# Reading a minibinder's interface with a membrane dipeptidase

A tryptophan sits in a loop at the middle of this site, with arginines, acidic residues and nonpolar patches to either side. It belongs to our target, a membrane dipeptidase from the Terrabacteria group.

Target sequence: MEARPRADGVGPDRTTGGRGVLVVNPGEARYDHARAEDARAFHRSTPVVDGHADSILGVLAVERTLVARSDRGHLDFPRARDGGLSATIQAAWPAPATYSTALVRVTVQVEAIRDEIDRSEGRAVLARCAADIDDAFVHGRLAVLIDVEGAEALHGDLAVFRSLYRAGVRVFQPVWNHRNAAADGVEEEDRGGGLSAFGRALVAEANRLGVAIDLSHIVARGFDEAIDLSAHPVLFTHGNCRALFDHRRNLRDDQIRRLAERGGVFGISYVATFMGEGEVTVSHVADRVDHAVQVAGPHHVGLGSDWDGTDLLPRGLESAELLPNLTAELMARGYGREDLQAILGGNYLRAFRQIYGA

The binder has 78 residues and lays the first of its three helices across the site.

Starting sequence: SKKKEMIDVMYDLSDVDDEVEQIRFWVEVEQNEEELEDLKEQLKKNLDEAKRLKKILVENQKYVKGIPGYDKLLKNYD

Predicted complex (target, then binder):
């Protein structure tokens, strides 16, 4: 970016106290919360963690890279840093059409994520534990945790799970929407059962290796069984509150409480269809944070955008550089410094220290 | 309610869009001839499903037109 710092329109935007102009998506009105600058400053003072994004899809599609800022997609490394993220959990997801070769598809995605990290020349780093995220925050880098979304990738064999762990996978979802060898996904709805014998063995192996289990997309019976079985806190990285909108991806209040009682983290997702409002804005996401905090307290709530996993995003949170809008809204609602630190990233880091041992 | 049903259709179409995006990549790089033919068949099935869901949304747009992402979902597959 030759002479970009000399780009004359950017001078005032470089001040910490000045109002910046955020990159806006084409065709949408600009959204800039009155407290966005205070929120950006706050993000520089504490680790901020996003629980789930699918950004490698755009790289596979040859639409963009993650290393360079793009007008496409929702998250790249520069936009994540502009939004103040210290860590992003990036999913490798086998499309259902490819389930018979899911391991190949997931392995290519894991390597593509690692390639983008390598190309960043240290601006992004692969994280394997909470200490890696702490280190990235201190050095102004973006930590990337790799997630695999669906046990279809394991083809029924825990040796494959161990190999993925060695490749850098640190978050694992037993299911996406469909039933597989480990558990039932939300397409089974109320008919869904608990964990299979393989699913139980997977939970035990994740606990042994130090892999975070993410229960997003799982049905209620599997949710309960995984929480009961796991020796470590589990995550639910991207969903919303069923009490506010009855959607199969959303947790009931008793599920939120149970997750919290076992030390877990409930990541509030930004998916507009999980909220059921006509027009959905950053304010509605904050409503869900409020509800989750009311149910479970502030030490078990986090964020999970689903950026690049959906185009159905609320006004004010369409892309990663806009994250300060949510923090600003929470500030306006009276959240104090300690609760904000916990919700923005501290709760994930607490869980990760227990899960990873570091 | 009809609005809730259409919200579910929007969610489903968004998932199909992600699946189509990934399958297109695999079609471009797959070298095993049998696997490539299966990927092409699955792509066609997913594109047909996307068109079906899009048609349902257009016919019921009054319930969901203002929800963020609606316009983007309708632009796909034009």
């Amino acid at each position: 970016m030759e002479a970009r710092p000399r780009a004359d329109g950017v001078g005032p935007d470089r001040t910490t106290g000045g109002r910046g102009v955020l990159v806006v998506n084409p065709g949408e009105a600009r959204y800039d919360h009155a407290r966005a600058e205070d929120a950006r400053a706050f993000h520089r003072s504490t680790p901020v963690v996003d629980g789930h994004a699918d950004s490698i899809l755009g790289v596979l599609a040859v639409e963009r890279t993650l290393v360079a800022r793009s007008d496409r997609g929702h998250l790249d490394f520069p936009r994540a840093r502009d939004g103040g993220l210290s860590a992003t959990i990036q999913a490798a997801w086998p499309a259902p059409a490819t389930y018979s070769t899911a391991l190949v598809r997931v392995t290519v995605q894991v390597e593509a994520i690692r390639d983008e990290i390598d190309r960043s020349e240290g601006r992004a780093v692969l994280a394997r534990c909470a200490a890696d995220i702490d280190d990235a925050f201190v050095h102004g880098r973006l930590a990337v945790l790799i997630d695999v979304e669906g046990a279809e990738a394991l083809h029924g064999d825990l040796a494959v799970f161990r190999s993925l762990y060695r490749a850098g996978v640190r978050v694992f979802q037993p299911v996406w929407n469909h039933r597989n060898a480990a558990a039932d996904g939300v397409e089974e709805e109320d008919r869904g059962g608990g964990l299979s014998a393989f699913g139980r063995a997977l939970v035990a192996e994740a606990n042994r290796l130090g892999v975070a289990i993410d229960l997003s997309h799982i049905v209620a019976r599997g949710f309960d069984e995984a929480i009961d079985l796991s020796a470590h806190p589990v995550l639910f990285t991207h969903g919303n509150c069923r009490a506010l909108f009855d959607h199969r991806r959303n947790l009931r209040d008793d599920q939120i409480r149970r997750l919290a009682e076992r030390g877990g983290v409930f990541g509030i997702s930004y998916v507009a269809t999980f909220m059921g409002e006509g027009e959905v804005t950053v304010s509605h996401v904050a409503d869900r944070v409020d509800h989750a905090v009311q149910v479970a307290g502030p030490h078990h709530v986090g964020l999970g955008s689903d950026w690049d996993g959906t185009d159905l995003l609320p006004r004010g949170l369409e892309s990663a550089e806009l994250l300060p809008n949510l923090t600003a809204e929470l500030m306006a609602r009276g959240y104090g410094r300690e609760d904000l630190q916990a919700i923005l990233g501290g709760n994930y880091l607490r869980a990760f220290r227990q899960i990873y041992g570091a | 309610s009809k609005k809730k049903e259409m919200i579910d259709v929007m969610y489903d179409l968004s998932d199909v869009d992600d699946e189509v995006e990934q399958i297109r990549f695999w079609v471009e790089v797959e070298q095993n001839e049998e696997e490539l033919e299966d990927l092409k068949e699955q792509l066609k099935k997913n594109l047909d499903e996307a068109k079906r869901l899009k048609k349902i949304l257009v016919e019921n747009q009054k319930y969901v037109k203002g929800i963020p992402g609606y316009d983007k979902l309708l632009k796909n597959y034009d």

Every structure and outcome here is computed, by comparing predicted interfaces, and none is measured. Each step mutates the baseline, meaning the best design so far.

## The aromatic and nonpolar contacts

Does the binder hold the target more tightly with p.Tyr11Leu, in its first helix? No; predicted binding is far weaker. The tyrosine lies against target His247, Arg248, Arg249 and Phe274 and hydrogen-bonds to Arg249, whereas the variant cannot be placed reliably. Leucine has neither the broad ring nor the hydroxyl, and either loss could matter.

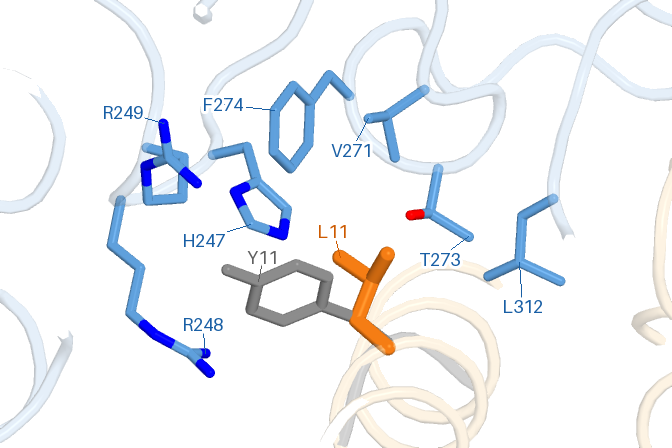
The p.Tyr11Leu variant is laid onto the baseline pose near target His247, Arg249 and Phe274, with the old side chain gray, the new one orange and target residues blue. Throughout, dashed lines are the polar contacts of just the one model drawn; the discussion ignores those that don't recur across predictions.

Would p.Trp26Glu, near the end of that helix, outcompete the baseline? No, it is predicted to lose heavily. Tryptophan covers target Arg105 and Val108, and with glutamate no dependable arrangement emerges. An acid could pair with arginine, but that apparently cannot replace a large, flat surface.

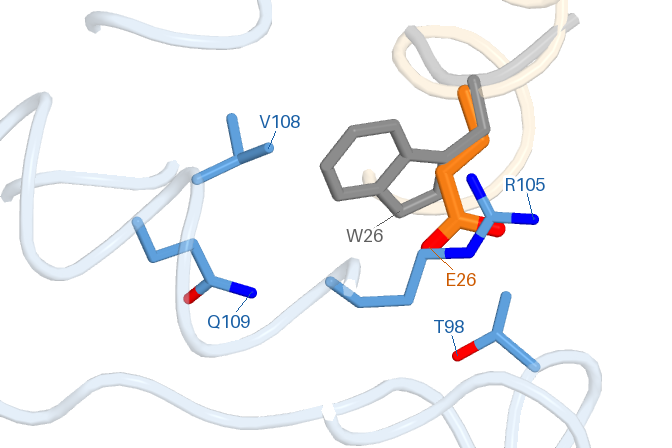
Here p.Trp26Glu is overlaid on the baseline pose beside target Arg105 and Val108.

What should we expect from p.Leu73Met, in the third helix? Binding is likely much impaired. The leucine meets target Leu312, while the variant's position is uncertain. Flexible methionine may fit less snugly than branched leucine, though this contact hardly explains so large a loss.

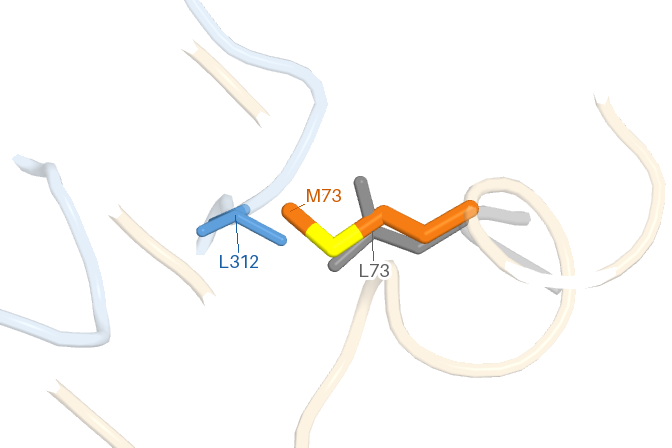
Target Leu312 appears with p.Leu73Met, superimposed on the baseline pose.

Does p.Met10Leu, in the first helix, tighten binding? Yes, the variant is predicted to bind more tightly. Both side chains rest against target Thr273 and Leu312, and binder Pro68 even loses touch with target Ala272 and Pro314, so the contacts do not explain the gain. Perhaps leucine gives up less freedom on binding. This variant becomes the baseline.

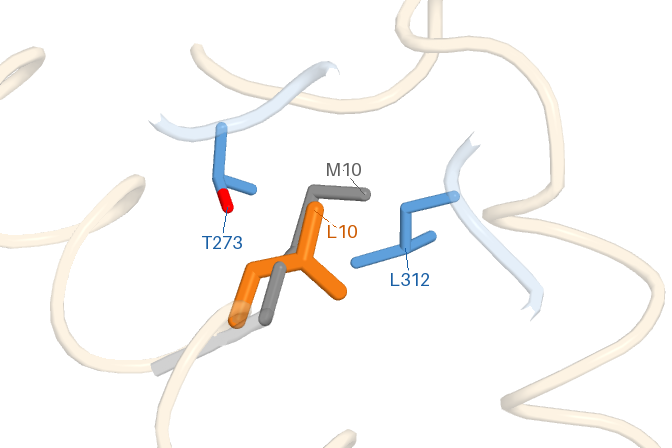
The mutation p.Met10Leu is shown beside target Thr273 and Leu312.

## Along the first helix

Would a variant combining p.Leu10Phe, p.Asp18Asn and p.Phe25Met beat the baseline? No, we would expect it to lose badly. In the baseline, binder Leu10 meets target Thr273 and Leu312, binder Asp18 meets the target's central Trp93, and binder Phe25 meets target Leu60. The variant has no trustworthy placement, and we cannot separate the effects of added bulk, lost charge and a lost ring.

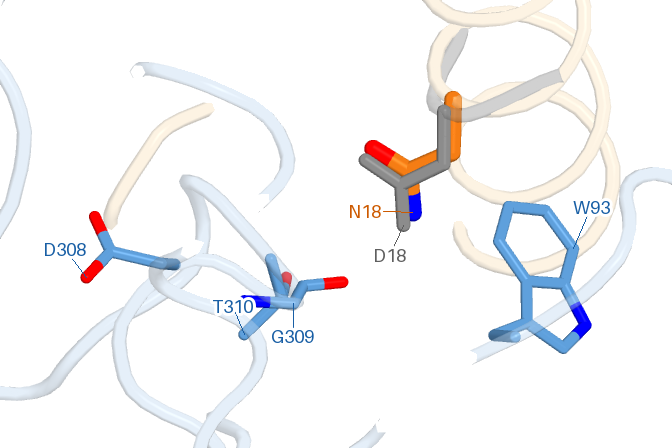
The p.Asp18Asn change is laid onto the baseline pose near target Trp93, Asp308 and Thr310.

What is the likely result of p.Lys4Arg, at the start of the helix? Predicted binding is comparable, so the lysine stays. It touches target Asp246 and forms a salt bridge with it; arginine instead hydrogen-bonds to that residue's backbone. One polar contact seems to stand in for the other.

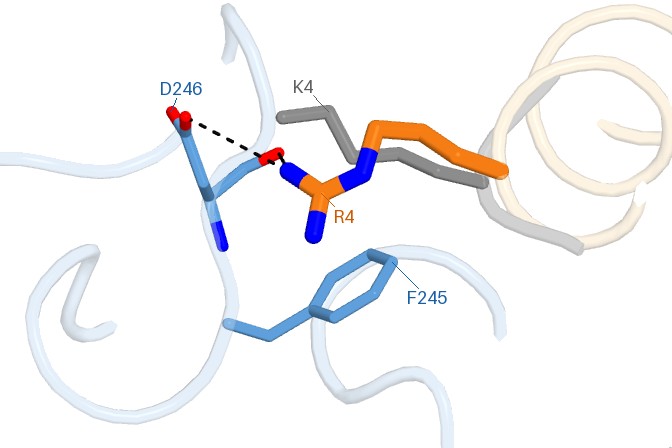
Target Phe245 and Asp246 are drawn with p.Lys4Arg.

Do p.Met6Ala, p.Asp18Lys and p.Glu19Tyr together give a tighter complex? No; modelled binding is weaker. Binder position 6 has no lasting contact either way. Lys18 keeps the aspartate's contact with target Trp93, and adds target Gly309 and Thr310, a hydrogen bond to the Asp308 backbone and a salt bridge with Asp311. Binder Tyr19 keeps target Trp93 and Pro96 and adds Trp176. A richer set of contacts need not be a better one, and these do not reveal which mutation costs.

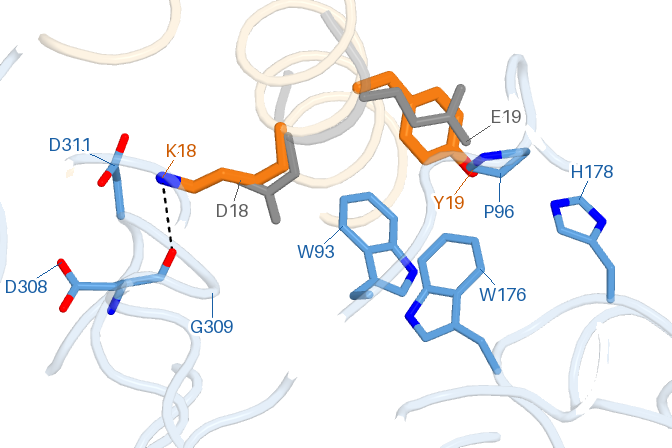
The mutations p.Asp18Lys and p.Glu19Tyr appear among target Trp93, Pro96, Trp176, Asp308 and Asp311.

## Hydrogen bonds and charged neighbors

Would p.Leu10Met, p.Ser14Lys and p.Asn46Ser jointly displace the baseline? No, the variant is predicted to fall far behind, and its placement is unresolved. Binder position 10 returns to the less favored methionine, binder Ser14 loses the small side chain suited to its hydrogen bond with target Thr310, and binder Asn46, in the second helix, only grazes target Ala97 beforehand. A long lysine might crowd the interface, but it is not tested alone.

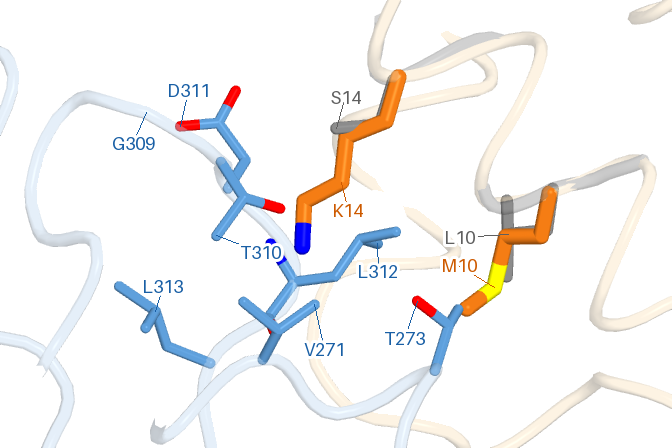
Both p.Ser14Lys and p.Leu10Met are overlaid on the baseline pose near target Thr273, Thr310 and Leu312.

How should p.Glu35Lys, in the second helix, fare? Binding is likely to be severely impaired. The glutamate forms a salt bridge with target Arg105, and the variant settles into no convincing position. Reversing the charge plausibly turns attraction into repulsion.

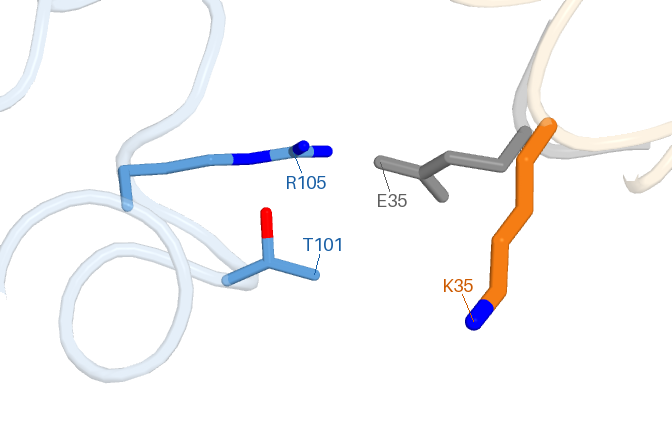
Target Thr101 and Arg105 accompany p.Glu35Lys, set onto the baseline pose.

Is binding tighter with p.Lys3Glu, p.Gln22His and p.Val27Ile, all in the first helix? No; it is computed to be much weaker. Binder Lys3 hydrogen-bonds to the backbone of target Gly276, and binder Gln22 to that of target Trp93 and Ala95, while binder Val27 makes no persistent contact. Histidine may not reproduce glutamine's reach and geometry, but with combined mutations and no reliable structure, that remains a guess.

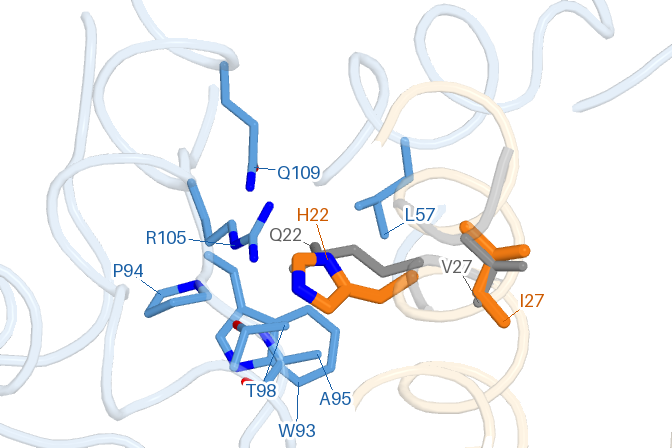
The mutations p.Gln22His and p.Val27Ile are superimposed on the baseline pose near target Trp93, Ala95 and Arg105.

Would a binder carrying p.Asp18Thr, p.Gln22Asp and p.Trp26Gln win the target from the baseline? No, it is expected to lose by a wide margin. The original residues supply contact with target Trp93, those backbone bonds to Trp93 and Ala95, and cover for Arg105 and Val108. The new contacts cannot be read with confidence. Shortening binder residue 22 and removing the ring at 26 are both plausible causes.

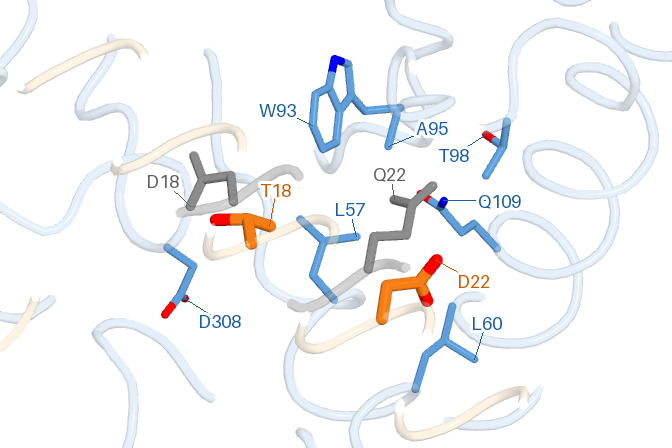
Here p.Gln22Asp and p.Asp18Thr are shown with target Leu57, Trp93 and Ala95.

What do we expect of p.Glu21Asp, p.Ile23Ala and p.Ile67Val together? Binding is likely far poorer, with no well-defined complex. Binder Glu21 sits near the like-charged target Glu63, and aspartate keeps that charge. Binder Ile23 leans on target Ala97, while binder Ile67, in a loop, bonds backbone to backbone with target Gly278. Every side chain shrinks, so lost surface may contribute.

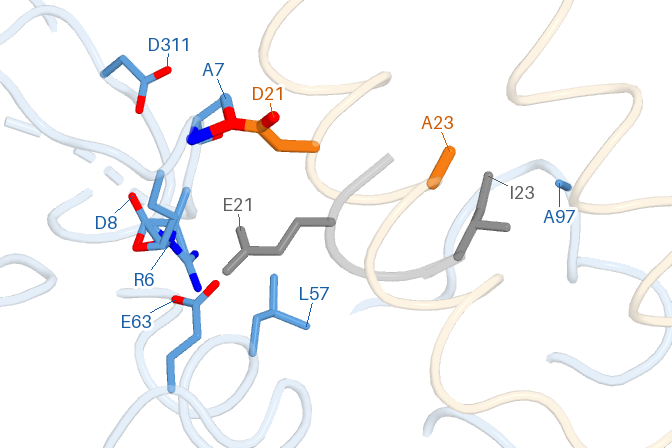
The mutations p.Glu21Asp and p.Ile23Ala are drawn with target residues including Leu57, Glu63 and Ala97.

## Around the central tryptophan

Do p.Asp18Lys, p.Glu21Ile and p.Asn76Lys make the binder hold more tightly? Yes, predicted binding is tighter, and all three enter the baseline. Binder Lys18 still meets target Trp93, but now also reaches Leu57 and forms salt bridges with Asp54 and Glu149. Binder Ile21 removes the acid near target Glu63 and brushes Leu57 and Ala61. In the third helix, binder Lys76 pairs with target Asp311, where asparagine had no steady partner.

Better charge matching probably helps, though the credit belongs to the set. Recall that the same Lys18, with other companions and different polar partners, appears in a variant predicted to be weaker.

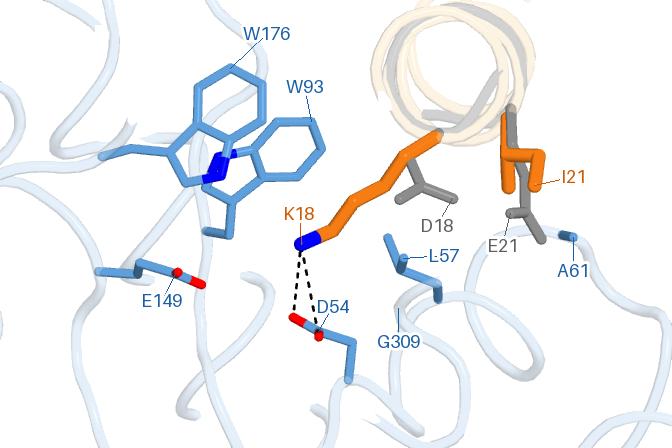
Target Asp54, Leu57, Ala61, Trp93 and Glu149 are shown around p.Asp18Lys and p.Glu21Ile.

Would p.Glu19Ala outcompete this baseline? Plausibly not; the predictions are evenly matched, and the glutamate stays. It rests against target Trp93 and Pro96, whereas alanine only skims Trp93 and Ala95, and binder Gln22 picks up target Pro94. The long acidic side chain seems dispensable.

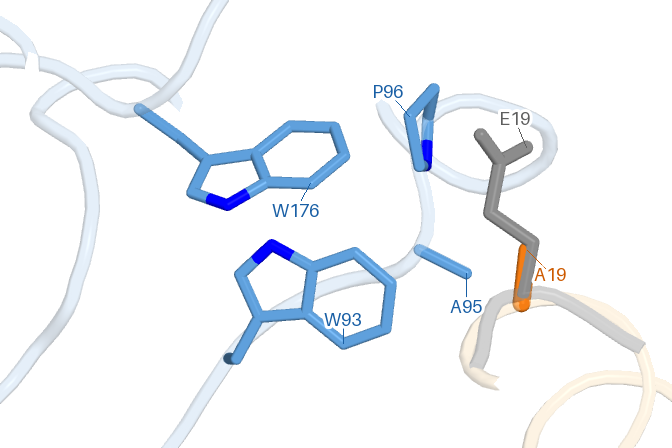
The mutation p.Glu19Ala appears beside target Trp93, Ala95 and Pro96.

And what is the expected outcome of p.Glu19Gln? Binding is likely comparable, leaving the baseline unchanged. Glutamine preserves the contacts with target Trp93 and Pro96, although binder Tyr11 loses one with target Val271. Again, the charge appears to matter little.

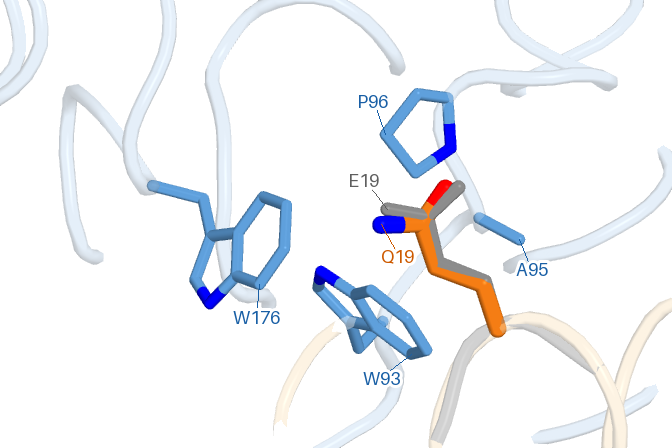
Target Trp93, Pro96 and Trp176 are drawn with p.Glu19Gln.

## The second helix and the following loop

Does the binder grip more tightly with p.Gln42Leu, p.Gly66His and p.Ile67Ser? No; predicted binding is weaker. Binder position 42 still meets target Ala97, and binder position 66 still brushes target Gly278 and Glu279. Binder Ser67, however, loses the backbone hydrogen bond and close contact with target Gly278. Farther away, binder Tyr11 loses its hydrogen bond to target Arg249, and binder Ile7 trades target Gly276 for Glu277. The loop may help seat the first helix, though no mutation is isolated here.

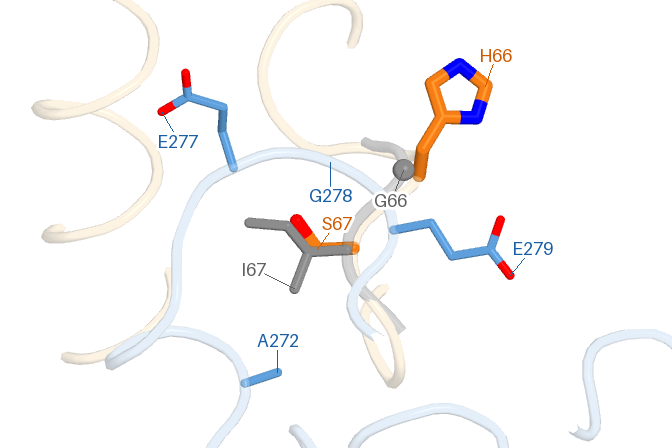
The mutations p.Ile67Ser and p.Gly66His are shown near target Glu277, Gly278 and Glu279.

## The whole interface

The best design carries p.Met10Leu, p.Asp18Lys, p.Glu21Ile and p.Asn76Lys, and is predicted to bind far better than the start.

Final sequence: SKKKEMIDVLYDLSDVDKEVIQIRFWVEVEQNEEELEDLKEQLKKNLDEAKRLKKILVENQKYVKGIPGYDKLLKKYD

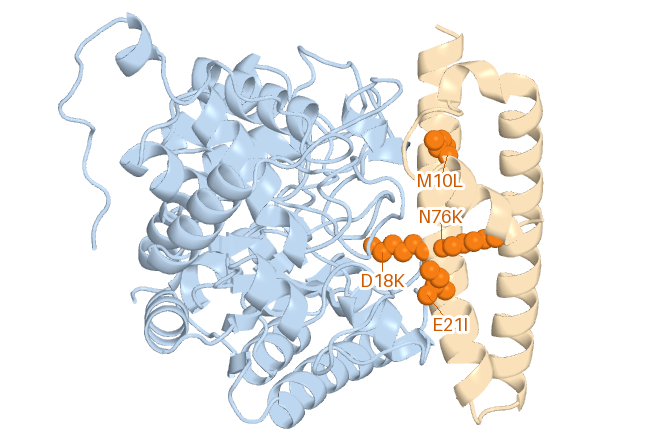
The final complex shows the target in pale blue and the binder in pale orange, with side chains that differ from the start as orange spheres.

So what does this target want? Single mutations give the clearest evidence: the predictions favor a binder with aromatic Tyr11 and Trp26, leucines at 10 and 73 against target Leu312, and an acid at 35 facing target Arg105. As a group, they also favor lysines at binder positions 18 and 76, near target acids, with a nonpolar residue at 21. Combined mutations suggest, less firmly, keeping the binder's small Ser14, hydrogen-bonding Gln22 and loop residue Ile67.

Binder position 4 accepts arginine, and position 19 accepts alanine or glutamine. What the predictions discourage is stripping away the aromatic rings, putting methionine in place of those leucines, or facing target Arg105 with a positive charge.